# Varying a nanobody against a Vibrionaceae integrase

The binder covers a patch of helices and neighboring loops on a site-specific integrase from Vibrionaceae, where alanine, valine and leucine side chains lie among polar and charged ones. The binder is a nanobody (VHH), and the target sequence may represent just one domain of the integrase.

Target sequence: MASQFMQAICEHMTMRGYSRRTIKAYCYWIKYYIHFHKMKHPEQMHAAEVVSFLSHLANHQKVAINTQKVALNALAYLYNQFIKQPLGDLGALLRNS

Starting nanobody: EVQLVESGGGLVQPGRSLTLSCAASGFTVSSYMMGWYRQAPGKQRELVAAIQGSRTLYIDSVRGRFTISRDNAKNSIYLQMNSLRPEDTALYYCARIILSPRRWRFDIYWGQGTQVTVSS

In silico complex, binder last:
């Protein structure tokens, strides 16, 4: 049974003109993220859950760095473009690099 | 040069408390998300708690028992660990966390770690 949430975000990406390959990759990572947090809804998850998931990927020996970047972009789309609840000011702190 | 130096670990009995400290140099802790991670034997390193601005974040297994705090004057963060359990046994790392979806950056700078052992 496909999640209504996953159907909606995949449609959202389609309407925004994303390629089928990108949509498939992003949906994979968003599903994985939700499953990692035991099916908790993304609207109830925030920066700590994202950091925990990305830390898991970074510490897992089989996840390549380019794959981790795809996961990060998928989560950025989820929160910044679809839910529109940004991950707080994490990115703003890096502007002064 | 960025440095994170953890201290305060040790061997304690279940139910006791410890306070971990992390002194930072080379950057200002208040300008970053800072965190504590732990790695138990045979397991992957996991986030325990994080602090950014006035927001604190905890994983479920430590909520209500652990408290992260920051002292900007000392450029340090702390982890108060109460009601310790054997499953809290791990090497605890201080971390500076950088997450920028726009710049493709997910970077964690680790300290050397401090061992916490909880056993009878």

All structures and binding effects here are computed, not measured. Each variant is compared with the parent sequence, meaning the best design up to that point. Numbering runs sequentially along each chain, with no antibody scheme, and residues belong to the nanobody unless marked as the target's.

## Variant 1

What does I108->N in CDR3 do to the complex?

Result: The swap is predicted to destabilize it. I108 only grazes target S55, yet with asparagine the nanobody cannot be placed reliably. So slight a contact does not explain the loss, though isoleucine may help support the loop. The parent sequence stays.

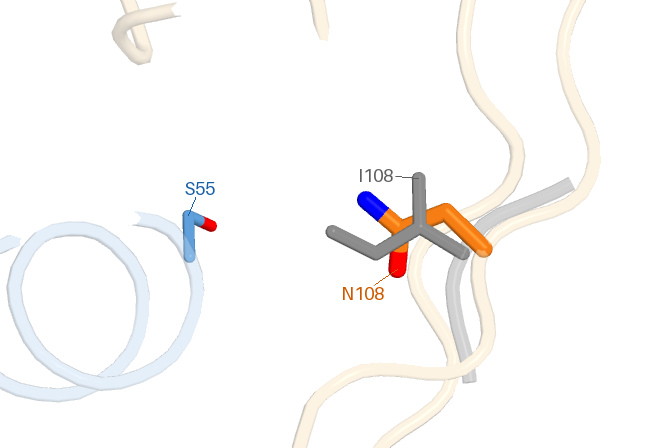
I108->N near target S55, laid onto the parent's pose, with the old side chain gray, the new one orange and target residues blue. The close-ups each come from a single predicted structure, whose polar contacts are dashed; the discussion ignores those that don't recur across predictions.

## Variant 2

How does CDR3 respond to I97->Y, L99->K and F106->W together?

Result: Predicted affinity decreases sharply, and the swaps are dropped. In the parent, I97 rests on target V51, L99 on target L72 and L90, and F106 on target L54 and S55. The variant has no dependable pose. Extra bulk and a charge probably fit this largely nonpolar patch poorly, but no single swap can be blamed.

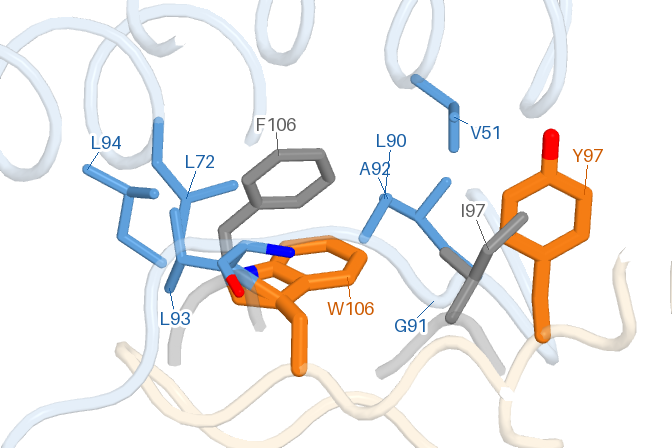
F106->W and I97->Y, with target residues including V51, L72 and L90.

## Variant 3

What follows from Q52->F in CDR2?

Result: The swap is predicted to be neutral and is not kept. Glutamine lies against target L90, whereas phenylalanine only brushes target D89 and L90. The ring apparently finds no snug place for its added nonpolar surface.

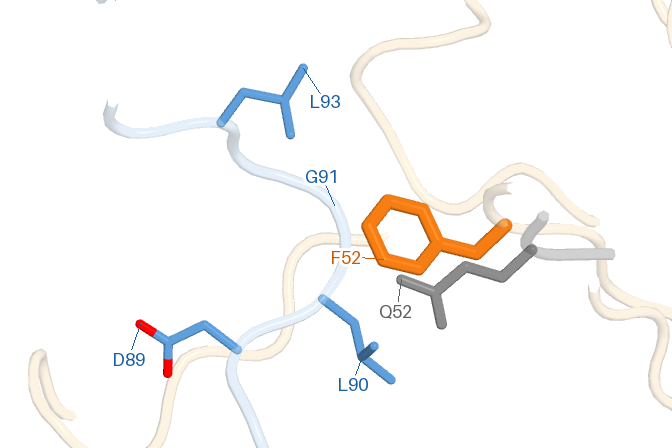
Q52->F beside target D89, L90, G91 and L93.

## Variant 4

How does L57->F in CDR2 fare?

Result: It is predicted to stabilize the complex and enters the parent sequence. Leucine touches target A47 and A48, while phenylalanine spans target A48, E49 and S52, suggesting that a flat ring covers this helix face better. Elsewhere, M33 gains contact with target A47 and A48, and S31 with target L93.

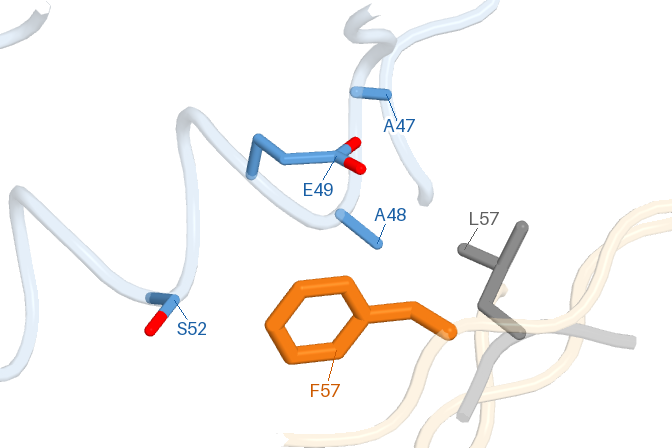
L57->F with target A47, A48, E49 and S52.

## Variant 5

What happens when S31->D in CDR1 accompanies L99->Q and F106->E in CDR3?

Result: The set is computed to be strongly unfavorable and is discarded. The parent's S31 meets target L93, and F106 covers target V51, L54 and S55. L99 nestles among target V50, V51, L72 and L90, sharing a backbone hydrogen bond with the last. No reliable placement emerges for the variant. Burying polar and charged groups against these side chains is probably costly, although the swaps cannot be judged separately.

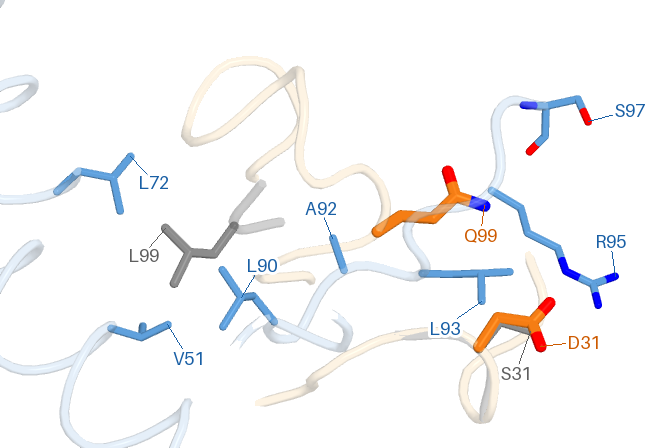
L99->Q and S31->D laid onto the parent's pose, with target V51, L72, L90 and L93.

## Variant 6

What is the effect of removing a CDR3 side chain with W104->G?

Result: Predicted affinity increases, and G104 is carried forward. Tryptophan leans on target K69 and N73, whereas glycine scarcely reaches target K69 and L72. S31 also loses target L93. The contacts alone do not explain the gain; perhaps the loop settles more easily with less bulk or a more flexible backbone.

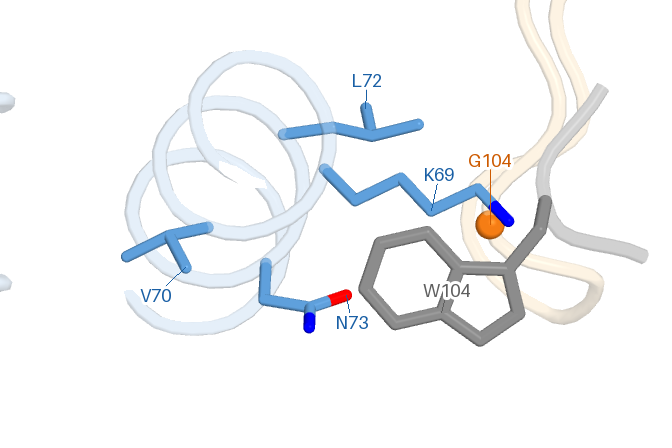
W104->G beside target K69, V70, L72 and N73.

## Variant 7

How do the CDR3 swaps L99->A, S100->Y and R105->F act together?

Result: They are predicted to be highly deleterious, so the parent stands. Position 99 gives up target V50, V51 and L72 for target L90. Position 100 trades a hydrogen bond to target D89 for packing against target L94, and position 105 skims target L72 either way. The shortened nonpolar side chain and the lost hydrogen bond are both plausible causes.

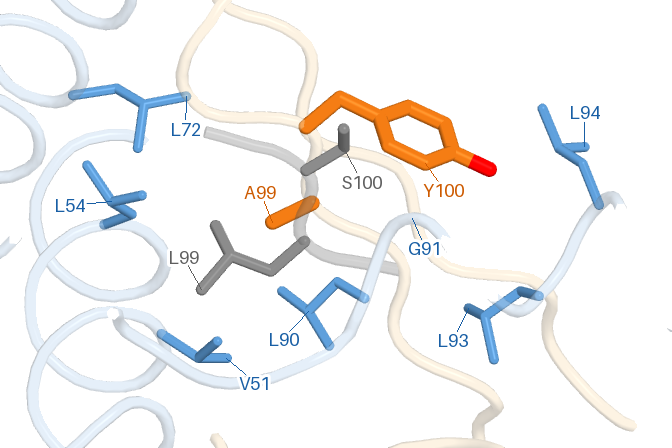
L99->A and S100->Y, with target residues including V51, L72, L90 and L94.

## Variant 8

Does Y32->V in CDR1 change the picture?

Result: Predicted affinity is about the same, and the parent keeps tyrosine. Y32 sits against target A92, while valine makes no lasting contact with the target. That contact therefore seems to contribute little.

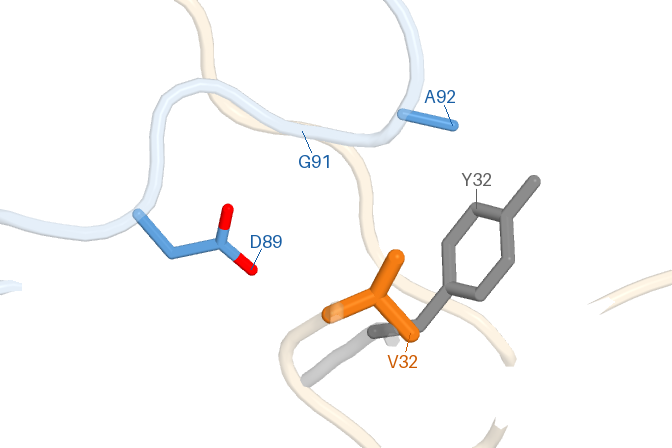
Y32->V near target D89, G91 and A92.

## Variant 9

What does F57->T do in CDR2?

Result: The swap is computed to be unfavorable, and F57 stays. Threonine retains target A48 but loses target E49 and S52, and the salt bridge from framework D60 to target K38 disappears. Like the comparison with leucine, this suggests that the site benefits from a ring's reach along the helix.

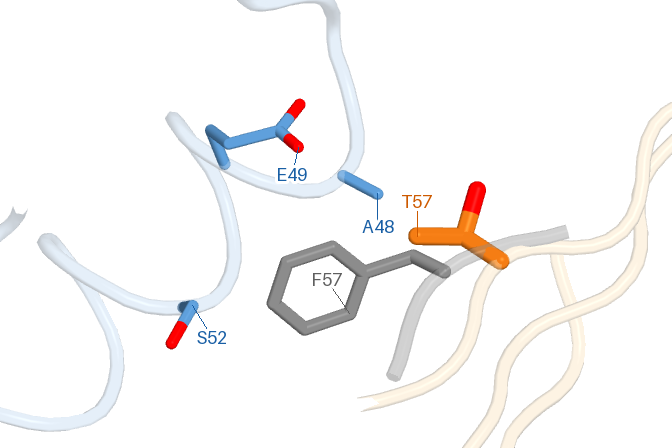
F57->T with target A48, E49 and S52.

## Variant 10

How does Y32->L in CDR1 compare with the parent sequence?

Result: Leucine is predicted to be deleterious and is not adopted. The contact moves from target A92 to target G91. Since valine loses target A92 with no evident cost, the contacts do not account for this outcome.

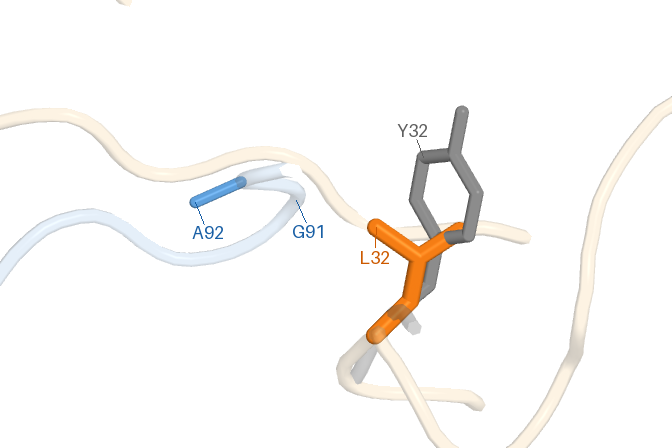
Y32->L beside target G91 and A92.

## Variant 11

What comes of combining F57->Y in CDR2 with P101->L and F106->L in CDR3?

Result: The combination is predicted to be beneficial and becomes the parent sequence. Y57 keeps the ring's contacts with target A48, E49 and S52 and adds a hydrogen bond to that serine. Position 101 moves from target L87 to target L72. L106 covers target V51, L54 and S55 as phenylalanine does, while L99 loses target V51. The hydrogen bond and the new leucine pairing may both help, but neither is tested alone.

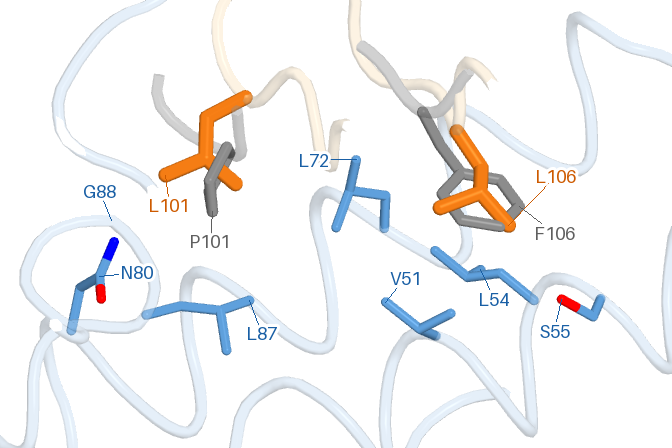
P101->L and F106->L, with target residues including V51, L54, S55, L72 and L87.

## Variant 12

How do S31->N and M33->L in CDR1 fare alongside G104->A in CDR3?

Result: Together they are predicted to destabilize the complex, and none is kept. Position 31 shifts a faint contact from target A92 to target L93. L33 preserves methionine's contacts with target A47, A48 and V51. A104 presses on target L72, which glycine only grazes, and L106 loses target S55. A nudge to CDR3 could be responsible, but the CDR1 swaps cannot be excluded.

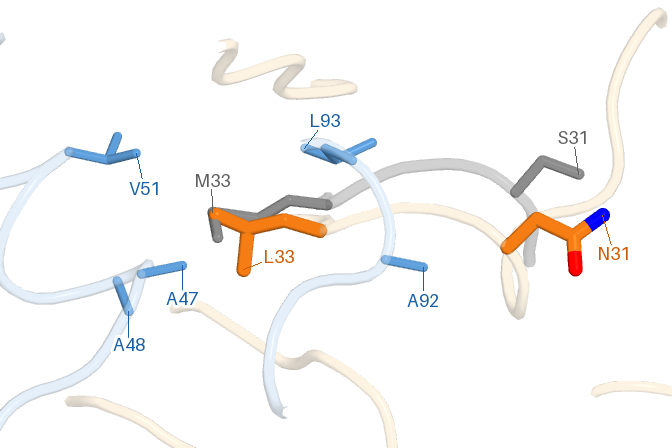
M33->L and S31->N with target A47, A48, V51, A92 and L93.

## Variant 13

What is the joint effect of R55->N in CDR2 and L101->F and G104->Y in CDR3?

Result: Predicted affinity decreases, leaving the parent unchanged. R55 lies against target H46 and hydrogen-bonds to it, while the shorter asparagine has no steady partner. F101 extends from target L72 to target A76 and L87, and Y104 meets target K69 and N73. The lost arginine contact or the bulk at 104 may outweigh this wider packing.

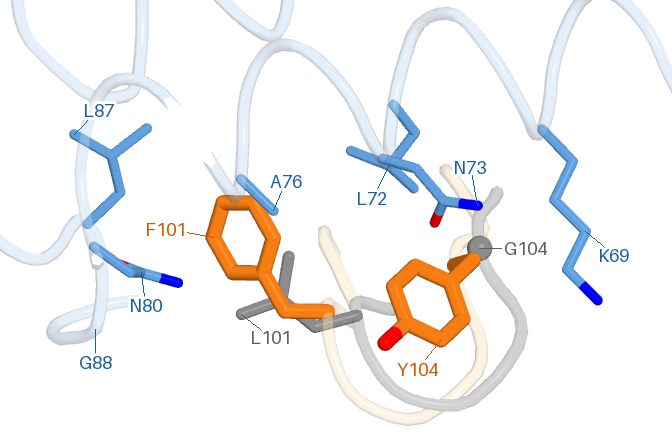
L101->F and G104->Y, with target residues including K69, L72, N73, A76 and L87.

## Variant 14

What happens when D107->Y removes a charge from CDR3?

Result: The computed effect is neutral, and D107 remains. Aspartate has no persistent target contact, and tyrosine just reaches target L93. R105 gains contacts with target I65 and K69, but these bring no apparent net benefit.

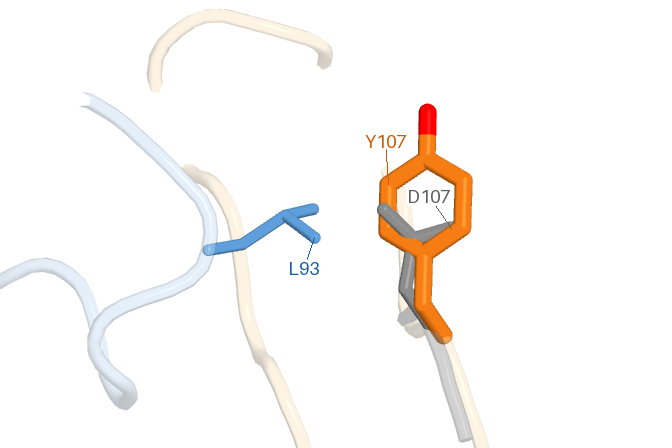
D107->Y near target L93.

## Variant 15

How does CDR3 take S100->P, L101->V and L106->K?

Result: These swaps are predicted to destabilize the complex greatly and are set aside. The pose shifts. P100 meets target Q68, replacing serine's light contacts with target L72 and N96. Position 101 leaves target L72 for target L54, S55 and A58, with a backbone hydrogen bond to target Q68. K106 holds none of leucine's contacts with target V51, L54 and S55, and L99 loses target V50. Lysine may be avoiding a nonpolar site, though proline could also reshape the loop.

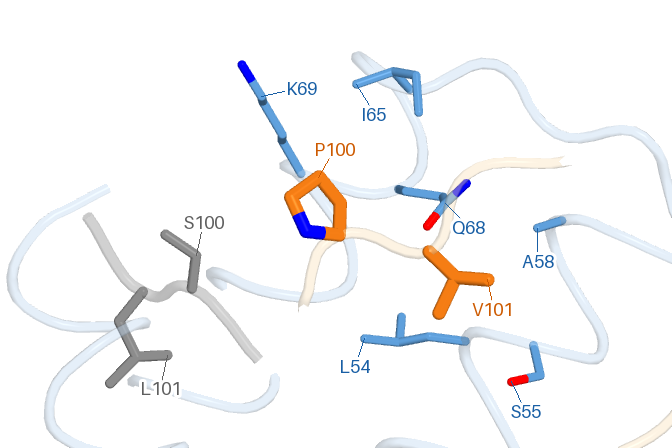
L101->V and S100->P, with the parent laid onto the new pose near target L54, S55, A58 and Q68.

## Variant 16

What does G104->Y in CDR3 do on its own?

Result: It is computed to be unfavorable, so glycine stays. Tyrosine replaces glancing contacts with target Q68, K69 and L72 by firmer ones with target L72 and N73, but the pose moves and L106 loses target S55. With tryptophan also ranking below glycine, a large ring here seems to hinder the loop's fit.

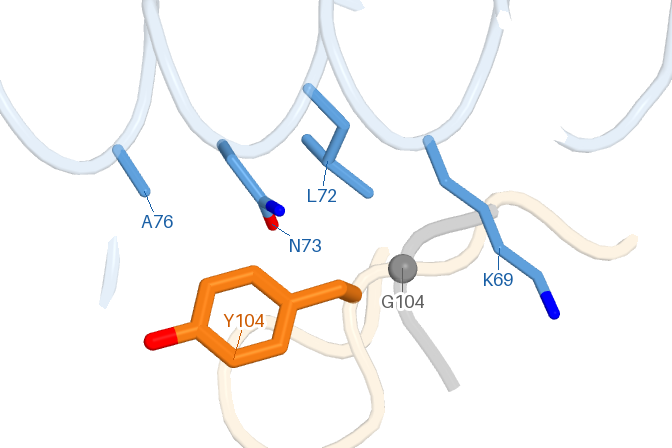
G104->Y with target K69, L72, N73 and A76.

## Variant 17

What follows from adding a charge to CDR3 with S100->R?

Result: The swap is predicted to be neutral and is not carried forward. Serine brushes target L72 and N96, and arginine brushes target L72 and D89, with no salt bridge evident. L99 loses target V50. Position 100 appears peripheral in this parent.

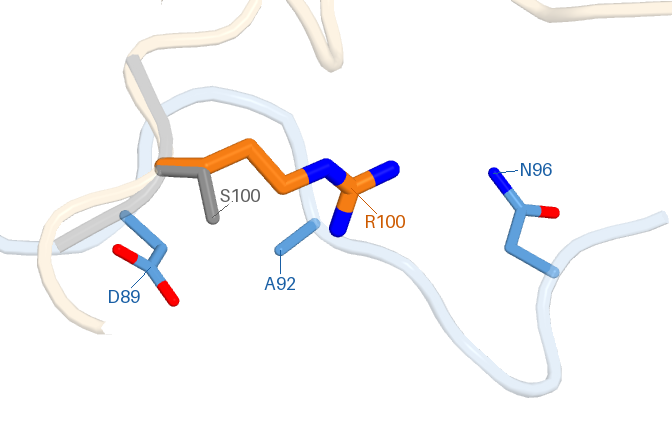
S100->R near target D89, A92 and N96.

## The resulting design

The best design overall is variant 11, which differs from the start by L57->Y, P101->L, W104->G and F106->L. Its predicted binding is far better than the starting nanobody's, and its interface is modelled with moderate confidence.

Final sequence: EVQLVESGGGLVQPGRSLTLSCAASGFTVSSYMMGWYRQAPGKQRELVAAIQGSRTYYIDSVRGRFTISRDNAKNSIYLQMNSLRPEDTALYYCARIILSLRRGRLDIYWGQGTQVTVSS

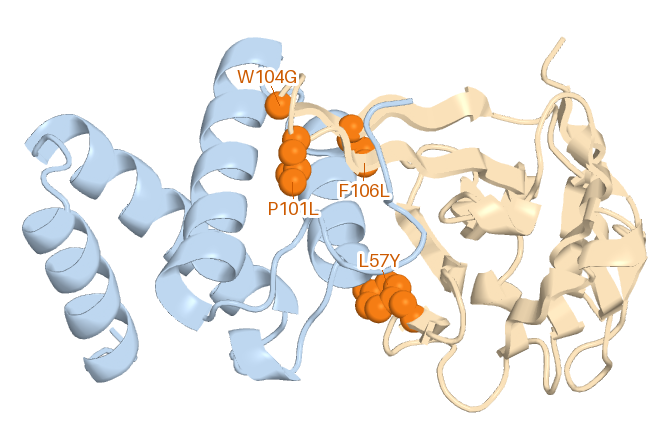
The whole final complex, with the target pale blue, the nanobody pale orange and the side chains that differ from the start as orange spheres.

## What this target wants from a binder

The predictions favor a nonpolar center built from medium-sized side chains. M33 covers target A47, A48 and V51, and I97 also meets target V51. L99 contacts target V50 and L72, L101 joins it on target L72, and L106 lies across target V51, L54 and S55. Position 57 favors an aromatic ring along target A48, E49 and S52, where tyrosine can also form a hydrogen bond.

Polar contacts surround this center in the model: R55 with target H46, and the framework's D60 with target K38, Y37 with target S55 and the R45 backbone with target N59. None is tested in isolation.

The predictions favor glycine over large rings at 104, and tyrosine or valine over leucine at 32. They also argue against charged, polar or very small residues at 99 and charges at 106, although that evidence comes entirely from combined swaps. The single swaps tried at 52, 100 and 107 offer no computed gain. Added contact is thus a poor guide by itself, and the favored designs keep their nonpolar CDR3 side chains seated against the target's helices.